# Designing a minibinder for a Methylobacterium phasin domain-containing protein

The target is a phasin domain-containing protein from Methylobacterium.

Target sequence: MTFQPFDKIPAFDKIPAFDKSGFDSAMKSVSLVARTNQTVGTEMADFTKQSFEHGTATMKKLSEAKTPQSAMEIQAEFMKASYERMVAQAKLVGGLYAELAKEIGKPLEGLTKIKLPATN

Starting binder sequence: EITEAIRAINKILKSLAKLLEVVVKYIRRVRRRLKKAKKKGGSGSKREARELEEELRDLEQLEAALEAVMEQQEIQKAFVTIMARIPRAQ

Predicted starting complex, target first:
Amino acid sequence: MTFQPFDKIPAFDKIPAFDKSGFDSAMKSVSLVARTNQTVGTEMADFTKQSFEHGTATMKKLSEAKTPQSAMEIQAEFMKASYERMVAQAKLVGGLYAELAKEIGKPLEGLTKIKLPATN
Amino acid sequence: EITEAIRAINKILKSLAKLLEVVVKYIRRVRRRLKKAKKKGGSGSKREARELEEELRDLEQLEAALEAVMEQQEIQKAFVTIMARIPRAQ
């Protein structure tokens, strides 16, 4: 039941206002954003942990390197792997936000109808 | 790739800003109605004021939630932007 307690409002104010349906759509949009950011946060935490482990493993390899050439090869491999991991992470995060952008558009269509209310 | 992620985030921020604008306008409308109901002072106006206060409370929670997620979204945009600037090592 939409805002029935507001029947004292003039009858022409039955033109769409920010009612319970609009409120629920807005809360859904907030929930979608919050959930997506929580997922991104979890993925970024995992990425950070993996990056730390990768860096730590690389430092150990460097400490065991016996020649400048071996150290250079270890560094080159680290930089290549790090770049590939960053590209993969950006793609993952970008996909999550692309899906969110698509899902947010649906609730906004209902709210666009609300943006044409009568004057006060 | 990375440019597409930033574009998606900008689209999300635009959508949230439009939603926040609508919520803020409606909050102002409810506040005006609440002020009128309190000024009248009749017993029927007292019930109307209570109902408007409940609605206002819900809308203010929604406004705060929208502001919080928009702020978080700006932080995520900054992080993604930094990731896009990582140079290739040669």

Every structure and outcome here is a computed prediction rather than a measurement.

## Design 1: L16W+E55V

Q: What verdict do the predictions give L16W+E55V for binding the target?

A: Unfavourable; predicted binding goes down. In the starting template, binder Leu16 on helix 1 rests against target Val33, while Glu55 on helix 2 grazes target Phe6. The substituted binder has no reliable modelled position. Tryptophan may be too bulky, but neither substitution is tested alone. The template stays.

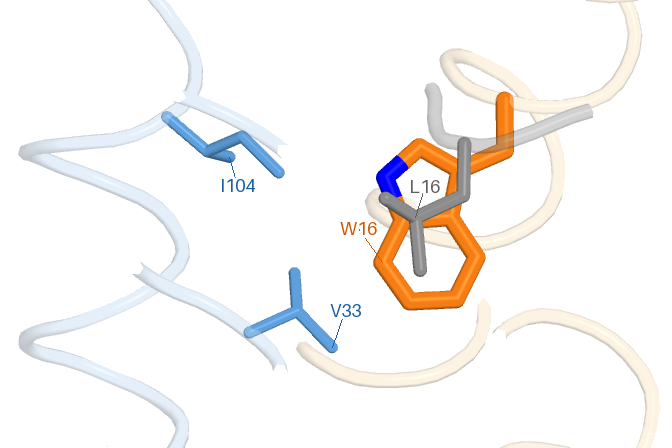
L16W near target Val33 and Ile104, with the old side chain gray, the new one orange and target residues blue. In every panel, a dashed line is a polar contact in that particular model; the description keeps to bonds found in a majority of the models.

## Design 2: Q76N

Q: Is the predicted effect of Q76N on affinity enhancing, neutral or detrimental?

A: Enhancing. On binder helix 2, Gln76 lies against target Tyr97. The shorter asparagine keeps that contact, meets target Val40, and hydrogen-bonds to Tyr97 and the backbone of target Asn37. Its amide seems well placed, although the binder also shifts and its Gln73 loses a bond to Asn37. This becomes the template.

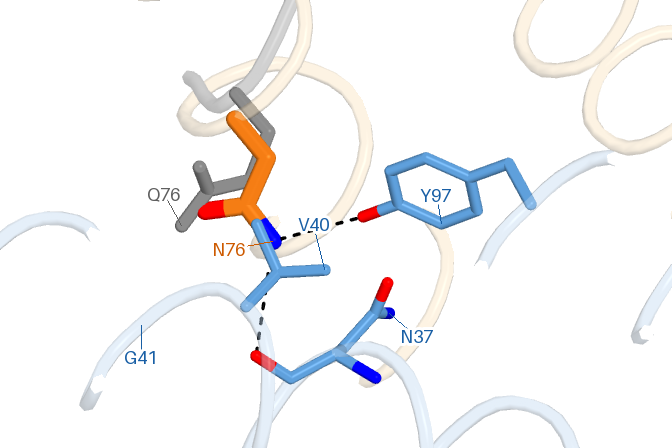
Q76N with target Asn37, Val40 and Tyr97.

## Design 3: L19F

Q: Is modelled binding gained or reduced with L19F?

A: Reduced. Leu19 on binder helix 1 touches target Phe18 and Leu111. Phenylalanine keeps Leu111 and reaches target Phe23, Ala26, Val30 and Ile114, but the binder moves, and helix 2 loses contacts with the first three. The ring may crowd its neighbouring helix. The template keeps leucine.

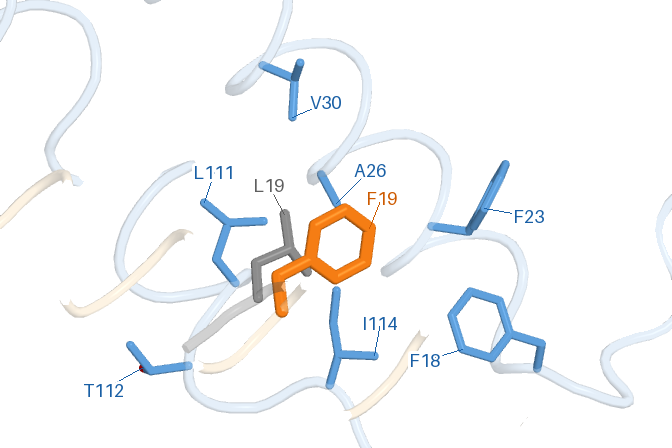
L19F among target Phe18, Phe23, Ala26, Val30 and Leu111.

## Design 4: E55M

Q: Is E55M expected to strengthen or weaken the complex?

A: Neither, in the prediction. Glu55 on binder helix 2 contacts target Ala11, Phe12 and Ile15; methionine contacts Pro5, Phe6 and Phe12. Exchanging partners along this end of the target brings no clear benefit, so the template stands.

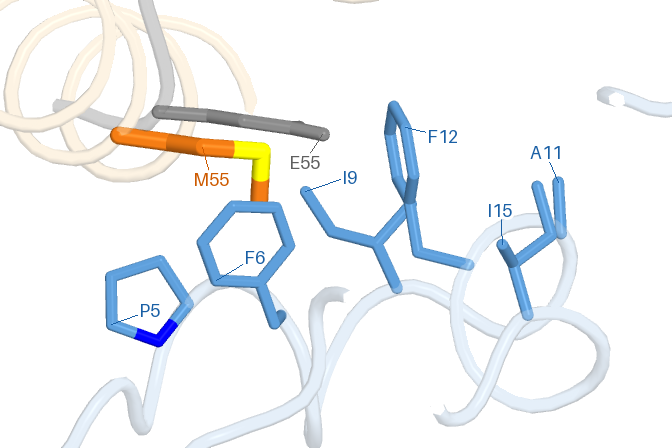
E55M beside target Pro5, Phe6 and Phe12.

## Design 5: Y26V

Q: Going by predicted binding, would I regret ordering Y26V?

A: Not really; predicted binding is about the same. Tyr26 on binder helix 1 meets target Ile15 and Leu116, whereas valine meets Ile15 and Phe18. A small hydrophobic group apparently serves as well as the ring. The template retains tyrosine.

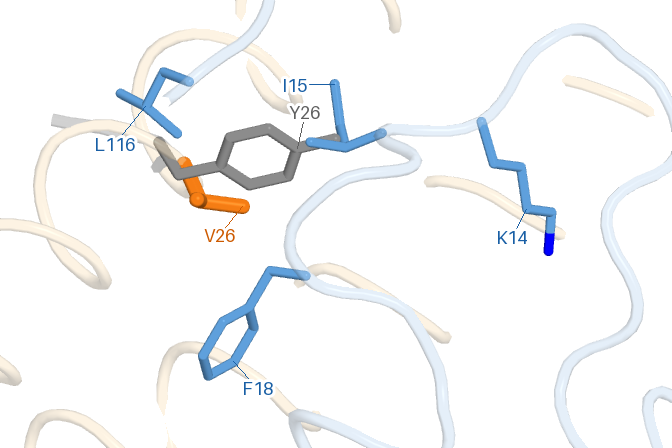
Y26V with target Ile15, Phe18 and Leu116.

## Design 6: V22F

Q: Does V22F compromise modelled recognition of the target?

A: No, it is essentially unaffected. Val22 on binder helix 1 only brushes target Thr112 and Ile114. Phenylalanine settles against target Phe18, but this loop contact seems to add little. The substitution is not kept.

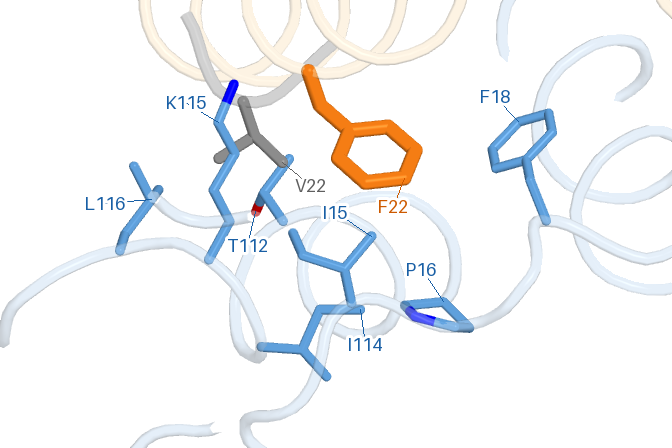
V22F near target Phe18, Thr112 and Ile114.

## Design 7: P87I

Q: How would you judge P87I for predicted binding?

A: Favourable; predicted binding goes up. Pro87, late in binder helix 2, makes no lasting target contact. Isoleucine nestles against target Tyr83, Met86 and Val87, and binder Gln73 and Asn76 gain hydrogen bonds to target Asn37. Covering this hydrophobic patch plausibly helps, and removing proline may steady the helix. This is the new template.

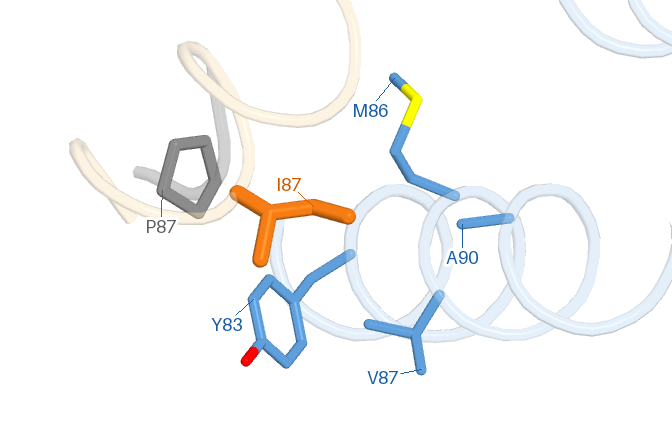
P87I against target Tyr83, Met86 and Val87.

## Design 8: Q72G

Q: Would you classify Q72G as enhancing, neutral or detrimental for computed affinity?

A: Neutral. Gln72 on binder helix 2 leans on target Asn37, which glycine hardly reaches. Binder Gln73 and Asn76 each lose a hydrogen bond to Asn37, while Gln73 gains one to target Tyr97. These polar contacts seem able to rearrange at little cost. The template keeps glutamine.

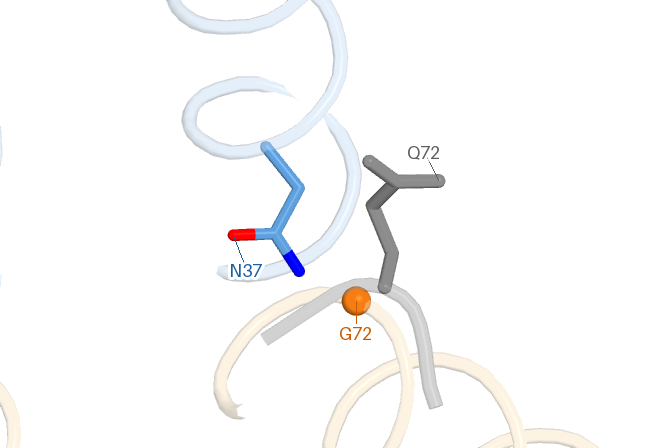
Q72G next to target Asn37.

## Design 9: L52F+Q72F

Q: Does L52F+Q72F gain or lose predicted binding?

A: It loses a great deal. On binder helix 2, position 52 has no consistent target contact with either side chain, and Phe72 only skims target Asn37, where glutamine sat against it. The binder shifts, and its Asn76 stops packing against target Tyr97. A bulky ring may suit this polar spot poorly, but the pair cannot be separated here. Both are discarded.

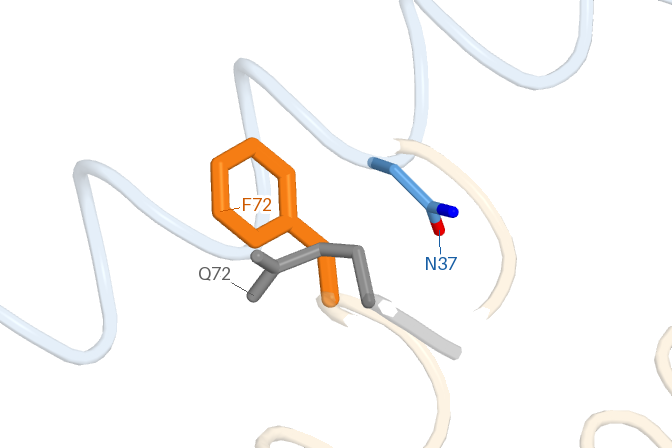
Q72F beside target Asn37.

## Design 10: I9M+L52F

Q: Does I9M+L52F strengthen or weaken the modelled complex?

A: It does neither. Methionine at position 9 of binder helix 1 touches target Tyr97 as isoleucine does, and Phe52 again finds no regular partner. Binder Asn76 loses a bond to target Asn37 and its packing on Tyr97, so that lost packing alone is unlikely to explain Design 9. Tolerance of L52F here casts suspicion on Q72F, without proof. The template stands.

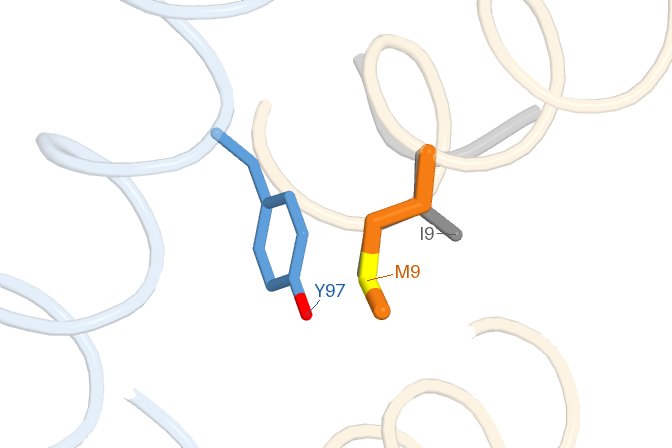
I9M with target Tyr97.

## Design 11: N76Q

Q: Is N76Q an order I'd regret, judging by expected binding?

A: Not really; expected binding holds steady. Restoring glutamine on binder helix 2 replaces hydrogen bonds to target Asn37 and Tyr97 with glancing contacts, while binder Leu19 picks up target Ala26 and Leu108. Asparagine's advantage in Design 2 may therefore depend on the surrounding template. Asn76 stays.

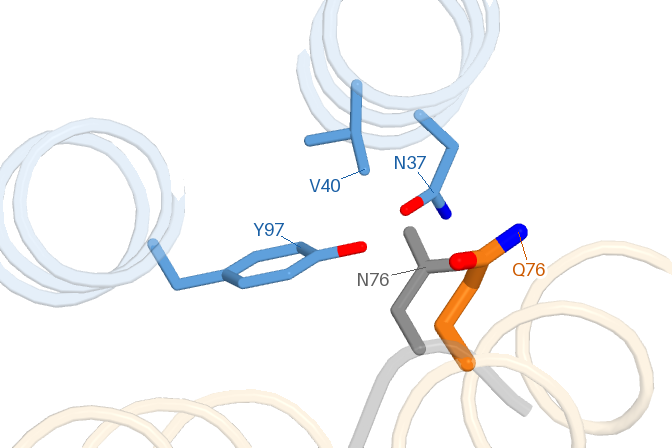
N76Q near target Asn37, Val40 and Tyr97.

## Design 12: I12L

Q: Is recognition of the target predicted to suffer with I12L?

A: Yes, it is predicted to worsen. On binder helix 1, both side chains contact target Leu100, Ala101 and Ile104, so these contacts do not explain the drop. Elsewhere some contacts form, but binder Ala8 leaves target Tyr97 and binder Gln73 loses its bond to target Asn37. Isoleucine's branching may seat the helix better, and it is retained.

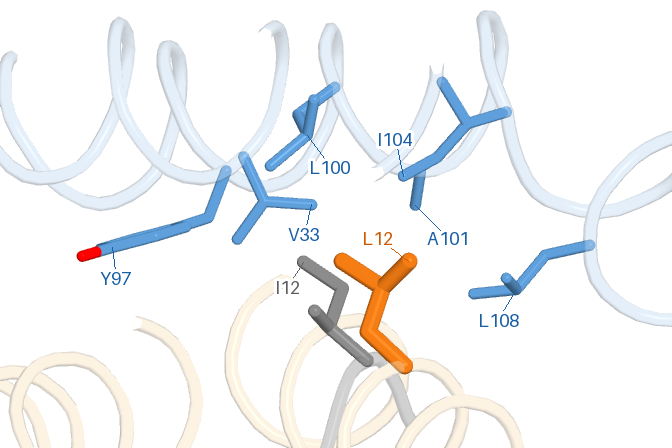
I12L against target Leu100, Ala101 and Ile104.

## Design 13: L59E+L66A

Q: What is the computed verdict on L59E+L66A for binding?

A: Strongly unfavourable; computed binding falls sharply. On binder helix 2, Leu59 contacts target Phe18 and Leu66 contacts target Val30. Glutamate puts a charge beside target Phe18 and Phe23, alanine scarcely reaches Val30, and the binder shifts. Either loss of hydrophobic packing could be responsible. The template keeps both leucines.

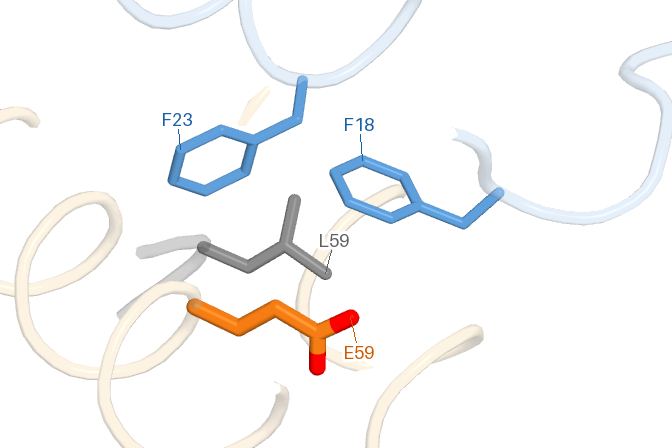
L59E near target Phe18 and Phe23, with the old binder laid onto the new pose.

## Design 14: K11F+S15L

Q: Is K11F+S15L enhancing, neutral or detrimental for predicted affinity?

A: Enhancing. On binder helix 1, Lys11 has no persistent partner and Ser15 touches target Leu108. Phe11 spans target Ala101, Gly105 and the loop from Ile114 to Pro117, while Leu15 meets target Ile104, Leu108, Thr112 and Ile114. Burying this largely nonpolar surface probably helps, though neither substitution can be credited alone. Both enter the template.

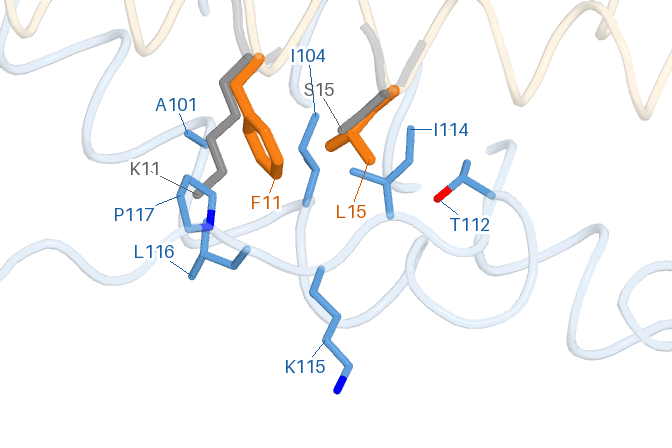
K11F+S15L with target Ala101, Ile104, Thr112 and Ile114 through Pro117.

## Design 15: V69K

Q: Is expected binding gained or reduced with V69K?

A: Greatly reduced. Val69 on binder helix 2 sits against target Val30, Val33 and Ala34, and its backbone hydrogen-bonds to target Asn37. With lysine, no dependable placement of the binder emerges. A long, charged side chain probably cannot fit this hydrophobic site. Valine stays.

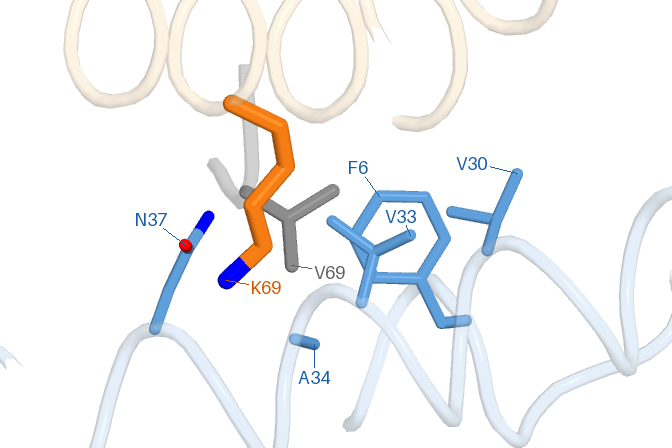
V69K near target Val30, Val33, Ala34 and Asn37.

## Design 16: V69A

Q: In the prediction, does V69A strengthen or weaken the complex?

A: It does neither. Alanine at binder position 69 gives up target Val30 and Ala34 but keeps Val33 and the backbone bond to Asn37. Avoiding length or charge here seems more important than filling the space. The template is unchanged.

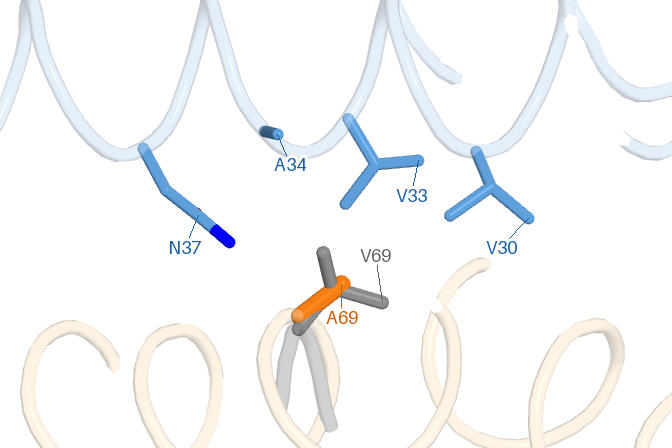
V69A with target Val30, Val33, Ala34 and Asn37.

## Design 17: E48R

Q: On predicted binding alone, might I regret ordering E48R?

A: Not really; predicted binding stays level. Neither glutamate nor arginine at position 48 of binder helix 2 engages the target consistently, which probably explains why reversing the charge matters little. It is not kept.

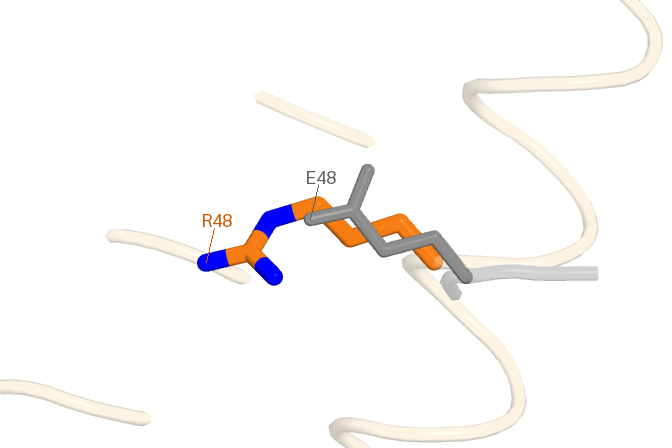
E48R, with no target residue close enough to draw.

## What the predictions favor

The best design comes from Design 14 and carries K11F+S15L+Q76N+P87I. Its interface is confidently modelled, and its predicted binding is far better than the start's.

Final binder sequence: EITEAIRAINFILKLLAKLLEVVVKYIRRVRRRLKKAKKKGGSGSKREARELEEELRDLEQLEAALEAVMEQQEINKAFVTIMARIIRAQ

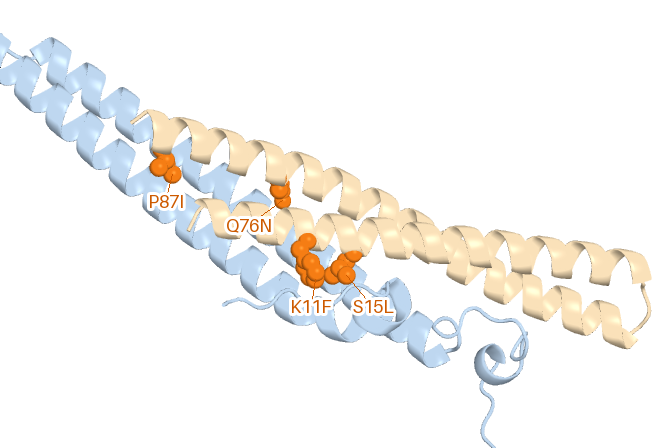
The final complex, with the target pale blue, the binder pale orange and side chains that differ from the start as orange spheres.

The predictions favor a long hydrophobic face across both binder helices. On helix 1, Phe11 and Leu15 together cover the target from Ala101 into its loop at Pro117, while isoleucine is preferred to leucine at 12 and leucine to phenylalanine at 19. On helix 2, Leu59, Leu62 and Leu66 cover target Phe18, Phe23 and Val30, position 69 suits a small nonpolar residue, and Ile87 meets target Met86 and Val87.

Around target Asn37 and Tyr97, binder Gln73 and Asn76 supply amide hydrogen bonds, although glutamine also serves at 76 in a later template. The substitutions tried singly at binder positions 22, 26, 48 and 55 make little difference.

The predictions argue against lysine at binder position 69, proline at 87, and the pairs L16W+E55V, L52F+Q72F and L59E+L66A. Added bulk appears useful on uncovered hydrophobic surface, but can be costly where the helices already fit closely.